# Remodelling a three-helix minibinder against an SRPBCC domain

## The target and its binding site

The target is an SRPBCC domain-containing protein from Actinomycetes, and the sequence used may be only one domain of it. SRPBCC domains typically fold around a deep pocket that can hold hydrophobic ligands.

Target sequence: MSRHTGTAPTTPAASDTQHTYTLVRELDASAAEIFAAWTTPERYERWAGAEPGSVRMDVRPGGAWQAVMLVPGGQRAPIGGTYREVESGRRLVLDMELPGEAEPTVMTMELAERSQGAERPEGGRTRLTLSQVCASAAERDMAEEGSGMLLDSLTAHLAER

The binder is a 63-residue, three-helix minibinder.

Starting binder sequence: MTAEEVEKLLDELIEIAEKDPKIDPNILKILKRHRKIIKKAPPEERPKLARSFLIPLVMMPSN

Predicted structure:
């Protein structure tokens, strides 16, 4: 059984990299605040670009979520899924279901707040890690770019306070 | 949505982004890159890959 089987030559990856991306951001906000931005419907609507009033979230393992996303050009994309793991202020694992997909895609967000002295008392600084396992290298590359823009929007949202 | 509908939507979004200066230029760049990825795919893989564009699309903010 072993690792000598011919593998994907395009991704000299760690042991189990079936087309995964990982994005990291250092944010000037507390982990609790970032987690709230992802789990508060009215905030998510603003920074992620969903139709106002469309987001519903039952933020617990097995809970459902849904949104109507406003894509460029004013079109609407209804999406939804289920939370798999919810660890307030630290970790959120959810799936996203799209019409016509055989399997939902799973996204993982992790937060690690740094205990820096009192230099920035209004929220500290948090390392956000967002990752996703995709079905192909092409799908991963597209998803990573979309998620990068989403995190840029989150960063801008947090800075507006 | 069918793969053809998604590819048509992608073309429309690119046209909109090219004409609207309020849309982040990085959005246009990414949309064009995704279109190239889909067009380069083998014909048998292209419909699934086109539908997969909906995932990154909903992760992109509209503005």
């Amino acid at each position: 059984m072993s690792r000598h089987t011919g593998t994907a030559p395009t991704t000299p990856a760690a042991s189990d990299t079936q087309h995964t991306y990982t994005l990291v951001r250092e944010l000037d906000a507390s982990a609790a605040e970032i987690f709230a931005a992802w789990t508060t419907p009215e905030r998510y609507e603003r920074w992620a670009g969903a139709e106002p009033g469309s987001v519903r979230m039952d933020v617990r393992p097995g809970g459902a979520w849904q949104a109507v996303m406003l894509v460029p050009g004013g079109q609407r994309a209804p999406i939804g899924g289920t939370y798999r793991e919810v660890e307030s202020g630290r970790r959120l694992v959810l799936d996203m279901e799209l019409p016509g997909e055989a399997e939902p895609t799973v996204m993982t967000m992790e937060l690690a707040e740094r205990s820096q002295g009192a230099e920035r008392p209004e929220g500290g600084r948090t390392r956000l890690t967002l990752s996703q396992v995709c079905a192909s290298a092409a799908e991963r590359d597209m998803a990573e770019e979309g998620s990068g823009m989403l995190l840029d929007s989150l960063t801008a949202h947090l800075a507006e306070r | 949505m069918t793969a053809e509908e998604v590819e048509k939507l992608l073309d429309e979004l690119i046209e909109i982004a090219e004409k609207d200066p309020k849309i982040d230029p990085n959005i246009l760049k990414i949309l064009k890159r995704h279109r190239k990825i889909i067009k380069k795919a083998p014909p048998e893989e292209r419909p699934k890959l086109a539908r997969s564009f909906l995932i990154p699309l909903v992760m992109m903010p509209s503005n």

The site combines three kinds of target surface. Strands and adjoining loops offer nonpolar side chains such as Met69, Val71, Pro72, Met96 and Leu98. Another loop carries the acids Glu101 and Glu103. A helix near the end of the chain presents Glu139, Met142, Glu145 and Met149.

In the starting design, the binder's third helix supplies most of the contacts. Its Leu54 and Ile55 meet target Leu98, while its Val58 lies against target Met69 and Ile79. From the second helix, binder Arg33 forms a salt bridge with target Glu145.

Structures and effects alike are computed, the effects from interface scores; nothing here is measured by experiment. Each design below is compared with the parent, meaning the best design so far.

## R51L, S52Q and P61N

This design combines R51L, S52Q and P61N, all on the third helix, and is predicted to bind much more tightly than the starting design. Binder Arg51 has only marginal contact with target Glu101, whereas Leu51 rests against target Leu98 and Glu101. Gln52 gives up a hydrogen bond to target Glu139 but reaches Met142 and Ala143. Asn61 exchanges target Met149 for Val71 and Pro72. A nonpolar side chain beside Leu98 probably helps, but the whole binder shifts, so the gain cannot be assigned to one change. The design becomes the parent.

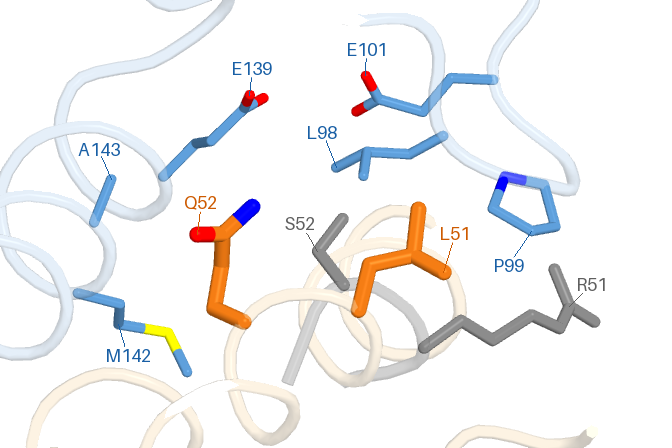
Close-up of R51L and S52Q, with the old binder laid onto the new pose, near target residues Leu98, Glu101, Glu139 and Met142; old side chains are gray, new ones orange and target residues blue. Here and below, any dashes link polar atoms that lie close in one sampled model; only those that persist from model to model count as bonds in the text.

## I55R, P56I, M60V and S62K

With I55R, P56I, M60V and S62K made together, the predicted effect is positive. Binder Ile55 touches target Gly146; Arg55 instead lies along Met96 and Met107 and hydrogen-bonds to Ser147 and the backbone of Ala143. Ile56 moves from target Met149 to Glu145. Val60, like Met60, has little contact. Lys62 gains target Trp47 and a hydrogen bond to Ser153, where Ser62 has no steady partner. The added polar contacts may contribute, though the binder shifts again and the four changes are not separated. This design is the new parent.

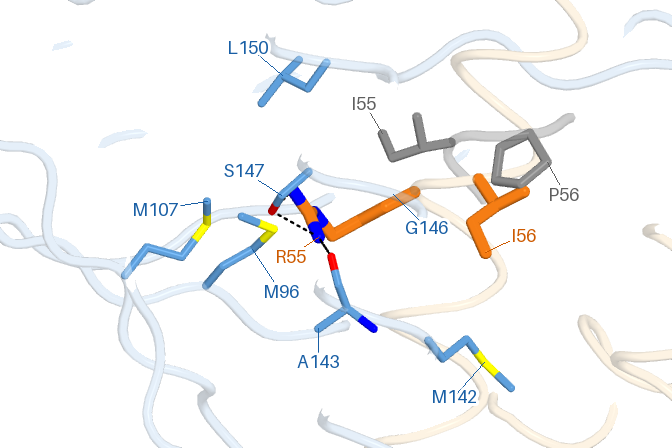
Close-up of I55R and P56I near target residues Met96, Met107, Ala143, Gly146 and Ser147.

## K48N, Q52R and L57V

The combination of K48N, Q52R and L57V is inferior to the parent by the score. In the parent, binder Lys48 lies against target Glu103, Ala135 and Glu139 and hydrogen-bonds to the backbone of Pro104. Asn48 keeps only Glu139. Arg52 adds a salt bridge to Glu139 and a hydrogen bond to target Thr105, while Val57 retains the contacts of Leu57. Nearby, binder Arg55 loses Met96, Met107 and its bond to Ala143. Losing the positive charge of Lys48 beside Glu103 may be part of the cost. The parent is retained.

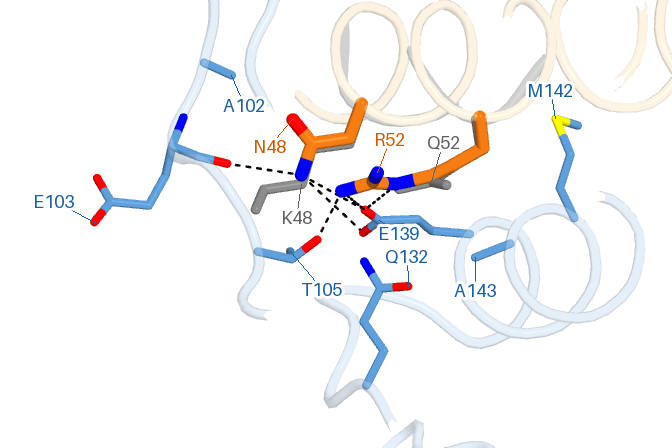
Close-up of K48N and Q52R near target residues Glu103, Thr105, Glu139 and Met142.

## R33N, K48R and F53Y

R33N, K48R and F53Y together are disfavored by the calculation. Binder Asn33 has no steady contact, so the salt bridge from Arg33 to target Glu145 disappears. Arg48 keeps the bond to the backbone of Pro104 and forms salt bridges with target Glu103 and Glu139. Tyr53 makes firmer contact with target Met142 than Phe53 does. Since two of the three positions gain contacts, the lost charge pairing at position 33 is a plausible, though unisolated, reason for the decline. The parent does not change.

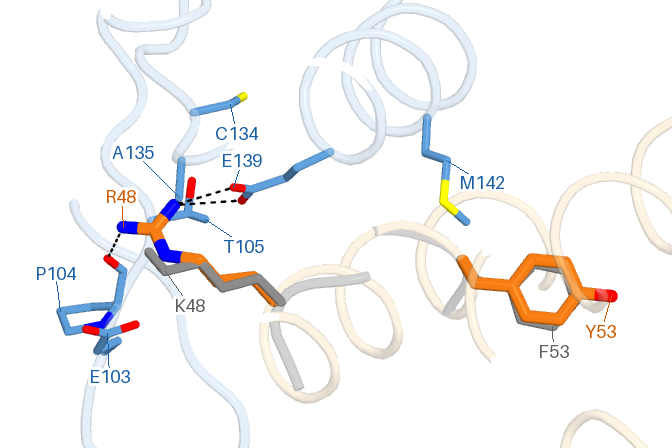
Close-up of K48R and F53Y near target residues Glu103, Pro104, Glu139 and Met142.

## L9F, L51M and F53W

A design carrying L9F, L51M and F53W is predicted to bind more weakly than the parent. On the first helix, binder Phe9 keeps target Val71 and adds Gln75. Met51 still meets target Met96, Glu97 and Leu98 but no longer Thr105. Trp53 rests against Met142, which Phe53 scarcely reaches, while the unchanged binder Leu54 loses Val71. The contacts do not clearly explain the result: larger aromatic groups add contact here without a predicted benefit. The parent stands.

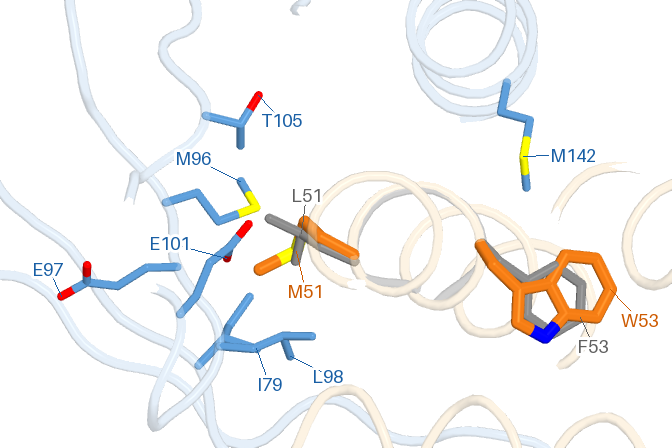
Close-up of L51M and F53W near target residues Met96, Leu98, Thr105 and Met142.

## K48E, A50L and L54Y

For K48E, A50L and L54Y, the predicted effect is negative. Binder Glu48 loses target Glu103 and the bond to the backbone of Pro104, leaving contacts with Ala102 and Glu139. Leu50 gains target Leu98, and Tyr54 exchanges Val71 for Leu98 while keeping Ala77. Placing a negative charge among target acids is probably unfavorable, but the other two changes may also contribute. None of them is carried forward.

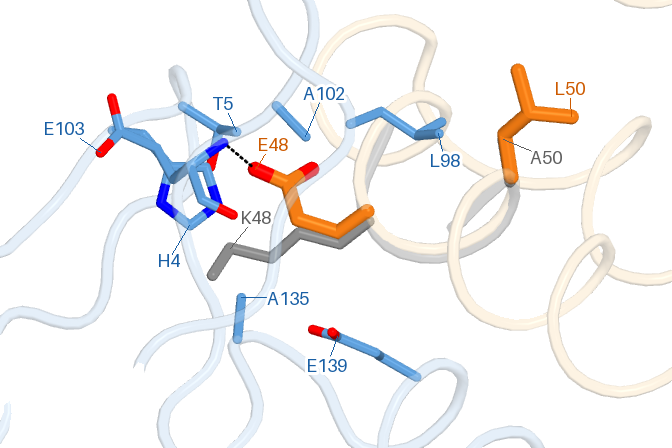
Close-up of K48E and A50L near target residues Leu98, Ala102, Glu103 and Glu139.

## K48R, Q52A and R55W

K48R, Q52A and R55W give a design that scores below the parent and is predicted to be harmful to binding. Binder Arg48 pairs with target Glu139 and bonds to Thr105 and the Pro104 backbone, but loses Glu103. Ala52 no longer reaches Glu139. Trp55 finds a nonpolar setting against target Met69, Ile79, Met96 and Leu150, yet gives up both hydrogen bonds made by Arg55. Those lost polar interactions may outweigh the added nonpolar contact. The parent remains in place.

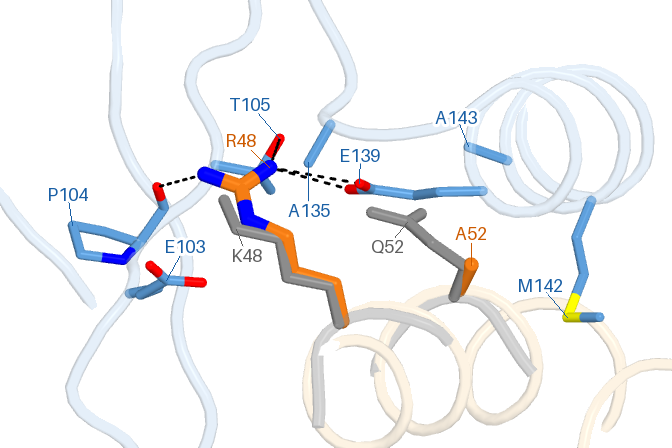
Close-up of K48R and Q52A near target residues Glu103, Thr105, Glu139 and Met142.

## L13D, I30R and I56T

L13D, I30R and I56T form a design with a strongly negative predicted effect. In the parent, binder Leu13 rests against target Pro72, Ile56 touches Glu145, and Ile30 only grazes Glu145. The model does not place the altered binder reliably, so its new contacts cannot be interpreted. A charged Asp13 is probably a poor partner for nonpolar Pro72, but the share of each change is unknown. The parent is kept.

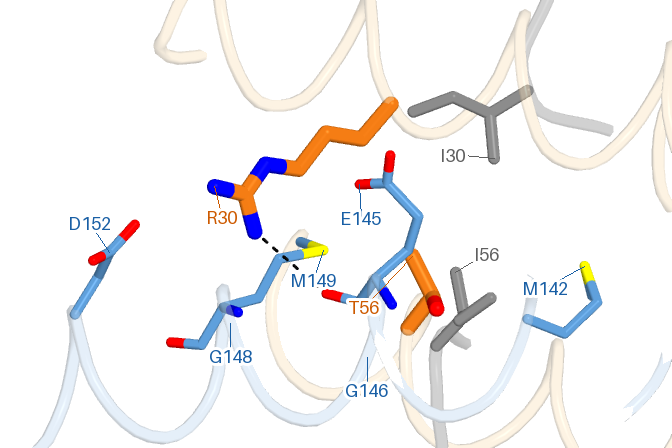
Close-up of I30R and I56T near target residues Met142, Glu145, Gly146 and Met149.

## A3Q, R55Y and V58H

By the calculation, the design with A3Q, R55Y and V58H is disfavored. The backbone of binder Ala3 hydrogen-bonds to target Glu101, and Gln3 loses this contact. Tyr55 meets target Met69, Gly146 and Leu150 but makes neither hydrogen bond of Arg55. His58 retains Gly49 and Met69 and adds bonds to the backbones of Ala48 and Leu70. As the gains at position 58 do not rescue the design, the losses at positions 3 and 55 may matter more. The parent is unchanged.

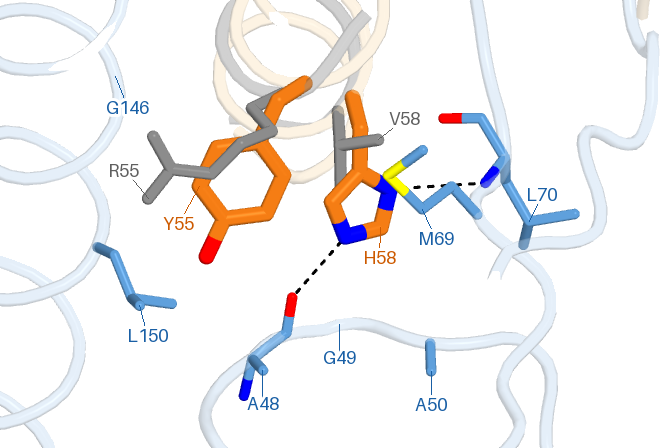
Close-up of R55Y and V58H near target residues Ala48, Gly49, Met69, Leu70 and Leu150.

## L51Y, L54F and N61S

Combining L51Y, L54F and N61S is predicted to weaken binding greatly. Binder Tyr51 abandons target Met96, Glu97 and Thr105 for a broad set including Met69, Ile79 and Pro99, with a hydrogen bond to the backbone of Pro78. Phe54 keeps target Val71 and Ala77. Ser61 loses the bond that Asn61 makes to the backbone of Leu70, along with most of its other contact. The bulk of Tyr51 may disturb the surrounding fit, though the loss at position 61 is an equally open explanation. The parent carries on.

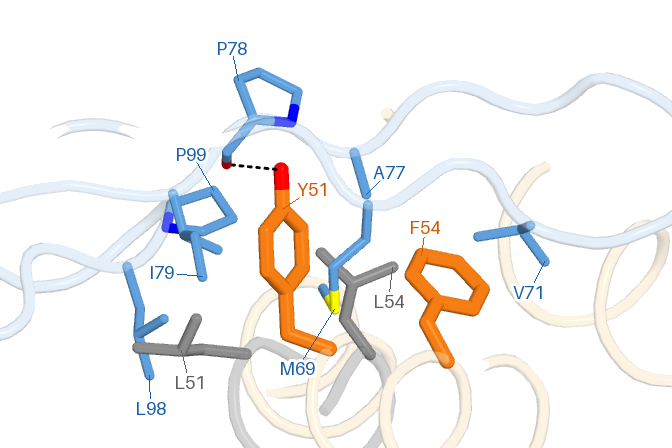
Close-up of L51Y and L54F near target residues Met69, Val71, Ala77, Pro78 and Leu98.

## L9V, K48A and R55Q

L9V, K48A and R55Q yield a design inferior to the parent. Binder Val9 trades target Val71 for Gln75. Ala48 keeps Glu139 but loses Glu103 and the Pro104 backbone. Gln55 touches target Gly146 and Leu150 without either hydrogen bond of Arg55. The shorter, uncharged side chain at position 55 may be too small a replacement, but all three positions lose something. The parent is not replaced.

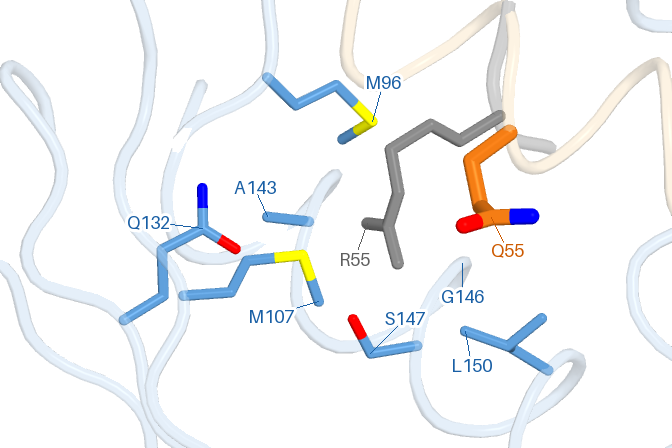
Close-up of R55Q near target residues Met96, Met107, Ala143, Gly146 and Ser147.

## R33K, I38A, L51I and L54A

With R33K, I38A, L51I and L54A, the predicted effect is negative and large. Binder Lys33 keeps its positive charge but not the salt bridge to target Glu145. Ala38 remains marginal to Met142. Ile51 retains only Leu98 from the contacts of Leu51, and Ala54 loses target Ala77 and nearly all contact with Val71. Reduced nonpolar contact at positions 51 and 54 is a reasonable inference for part of the drop. The parent stays as it is.

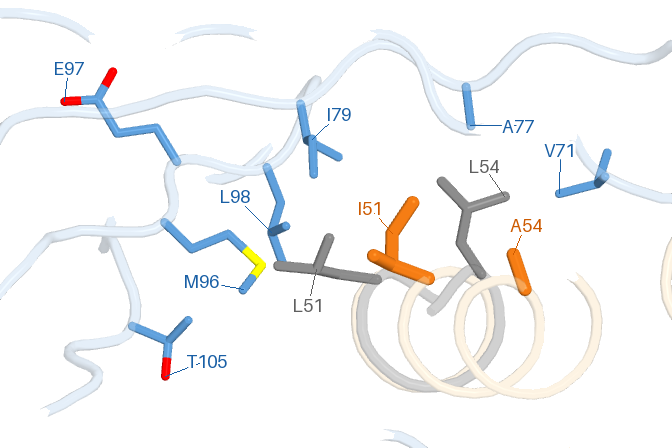
Close-up of L51I and L54A near target residues Val71, Ala77, Met96 and Leu98.

## L9M, L51V and R55Q

The trio L9M, L51V and R55Q is predicted to bind more weakly. Binder Met9 keeps target Val71 and adds Gln75. The smaller Val51 loses Glu97 and Thr105. Here Gln55 does bond to target Ser147 and to the backbone of Gly146, but it misses Met96, Met107 and the backbone of Ala143. Less contact from the shorter side chains at positions 51 and 55 may explain the result. The parent is again retained.

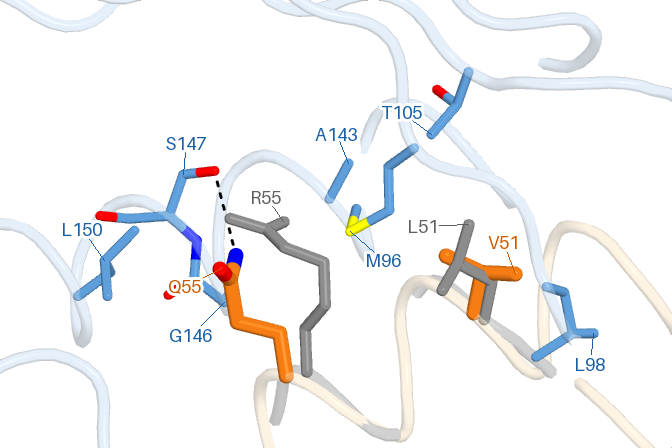
Close-up of L51V and R55Q near target residues Met96, Leu98, Ala143, Gly146 and Ser147.

## T2N, R55Q and V58I

T2N, R55Q and V58I make a design far inferior to the parent by the score. Binder Asn2 is as marginal to target Glu101 as Thr2, and Ile58 keeps the contacts of Val58 with Gly49 and Met69. The clear difference is at position 55, where Gln55 touches only target Gly146. Loss of the Arg55 interactions is therefore the likeliest visible cause, although extra bulk at position 58 could also matter. The parent is preserved.

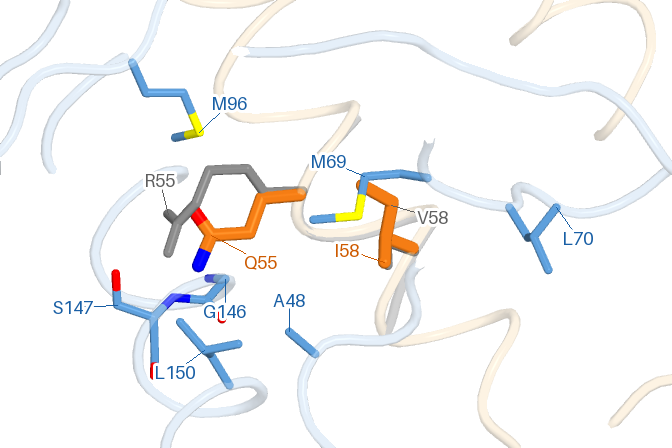
Close-up of R55Q and V58I near target residues Met69, Met96, Gly146 and Ser147.

## L13F, I30M and I38F

L13F, I30M and I38F together are favored by the calculation. Binder Phe13 meets target Pro72, as Leu13 does. Met30 makes firmer contact with Glu145, while Phe38 stays marginal to Met142. Elsewhere, binder Phe53 and Ile56 gain Met142, but Leu57 loses Val71 and Pro72. The larger nonpolar side chains may fill space better, yet the contacts account for the gain only in part. This design takes over as the parent.

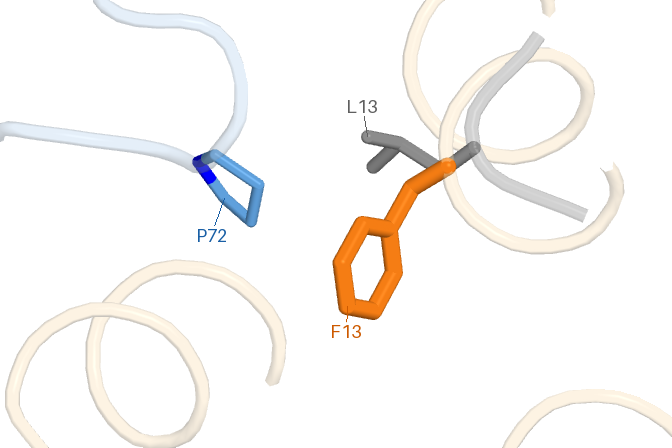
Close-up of L13F near target residue Pro72.

## N26D, K39R and K48A

N26D, K39R and K48A leave the predicted effect essentially unchanged and are, as a set, predicted to be harmless. Binder positions 26 and 39 have no steady target contact before or after. Ala48 keeps target Glu139 but loses Glu103 and the bond to the Pro104 backbone. Lys48 therefore appears less critical than its contacts suggest, unless another change compensates. With no improvement, the parent is kept.

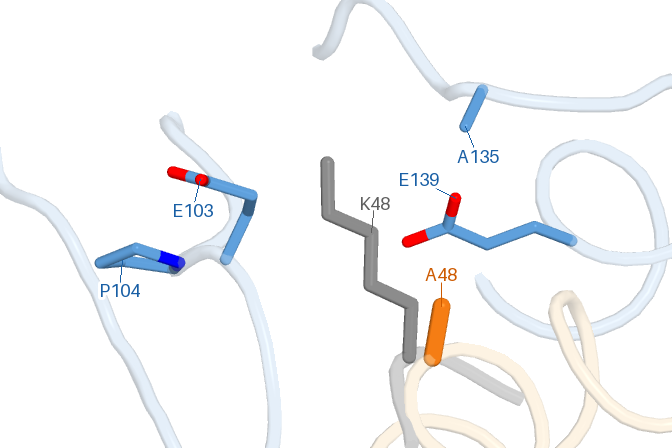
Close-up of K48A near target residues Glu103, Pro104, Ala135 and Glu139.

## L49I, A50P, F53P and K62T

The set L49I, A50P, F53P and K62T is predicted to be strongly harmful. Binder Leu49 contacts target Ala138, Glu139 and Met142; Ile49 is left with a marginal contact to Leu98. Pro50 and Pro53 have no steady contact, and Thr62 loses Trp47 and the bond to Ser153. Proline generally disrupts the interior of a helix, so two in the third helix probably contribute. The parent holds.

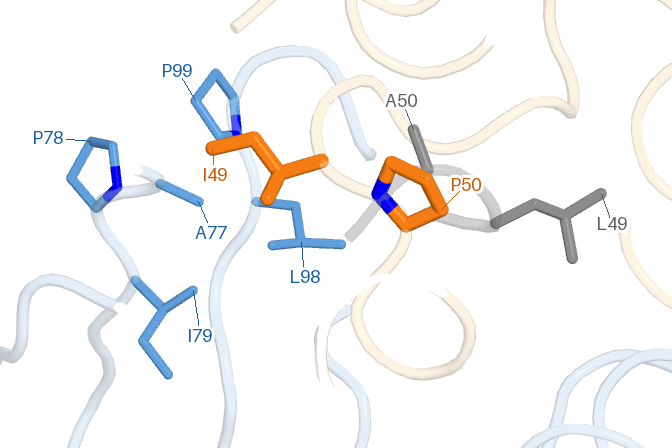
Close-up of L49I and A50P, with the old binder laid onto the new pose, near target residues Ala77, Ile79, Leu98 and Pro99.

## P47A, Q52R, F53Y and N61I

A negative effect is predicted for P47A, Q52R, F53Y and N61I. Binder Ala47 loses target Glu101 and Glu103. Arg52 gains a salt bridge to Glu139 and bonds to Thr105 and Gln132, but Tyr53 has less contact with Met142. Ile61 cannot replace the bond from Asn61 to the backbone of Leu70. The loss of that polar side chain may offset the gains at position 52. The parent is not displaced.

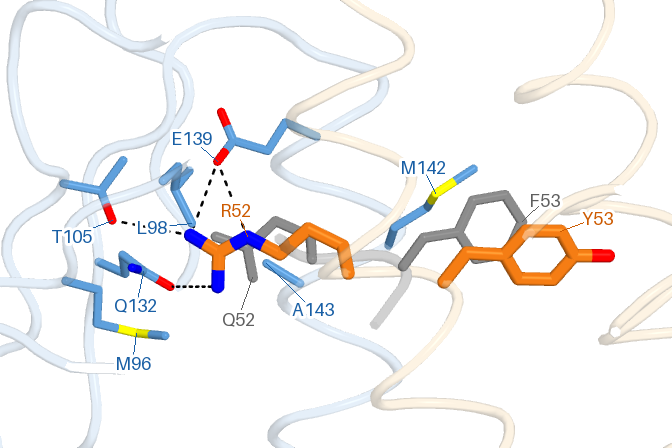
Close-up of Q52R and F53Y near target residues Thr105, Gln132, Glu139 and Met142.

## V6I, L9I and N26D

V6I, L9I and N26D produce no meaningful change in predicted binding. Binder Ile6 makes firmer contact with target Leu98, and Ile9 adds Val71 to Gln75. Asp26, like Asn26, remains away from the target. Elsewhere, the backbone bond from binder Ala3 to Glu101 is lost, as is contact between Leu54 and Val71, which may balance the small nonpolar gains. The parent remains the best design.

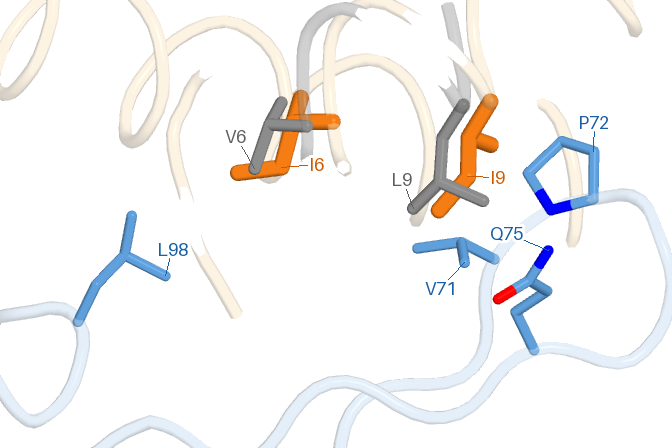
Close-up of V6I and L9I near target residues Val71, Pro72, Gln75 and Leu98.

## The final design and what the site favors

The overall best is the design that introduces L13F, I30M and I38F, together with the changes inherited from its parents. Its predicted improvement over the starting design is large.

Final binder sequence: MTAEEVEKLLDEFIEIAEKDPKIDPNILKMLKRHRKIFKKAPPEERPKLALQFLRILVMVNKN

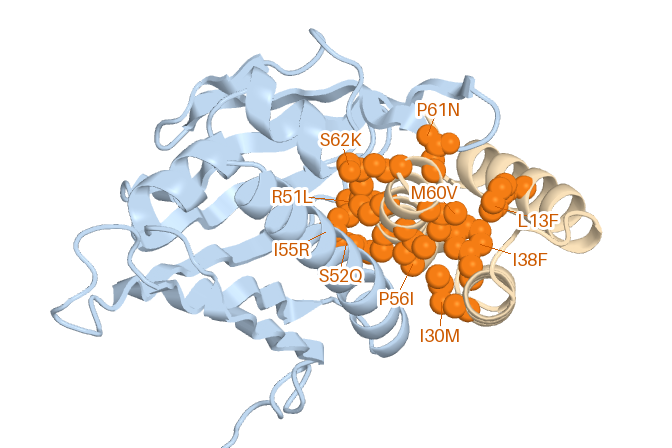
The whole final complex, with the target in pale blue, the binder in pale orange and side chains that differ from the start as orange spheres.

The predictions favor a third helix that combines nonpolar contacts with a few well-placed polar ones. Binder Leu51 and Leu54 serve the nonpolar target surface around Met96, Leu98, Val71 and Ala77; every replacement tried at either position belongs to a weaker design. Binder Leu49 suits the area around target Met142, and the one design that alters it scores far worse, though it also introduces two prolines.

Arg55 has the most consistent support. Its designs with Trp, Tyr or Gln all score lower, so the predictions favor a long, positively charged side chain that reaches target Ser147 and the Ala143 backbone. Asn61 and Lys62 also appear useful for their polar contacts. Gln52 is preferable to the Ala and Arg tried, even though Arg pairs with target Glu139. Arg33 merits keeping for its salt bridge to target Glu145; neither Asn nor Lys reproduces it. All these inferences come from combined changes.

Other positions allow more freedom. Ile at position 9 is tolerated, and larger nonpolar side chains at positions 13, 30 and 38 are favored as a group. Lys48 looks suitable beside the target's acids, but Ala48 is neutral in one combination, so its importance is uncertain.

The predictions advise against acidic side chains facing the target's acids or Pro72, proline within the third helix, and trading Arg55's polar contacts for aromatic bulk. They also caution that a new contact, even a salt bridge, does not ensure a better design if the surrounding interface loses its fit.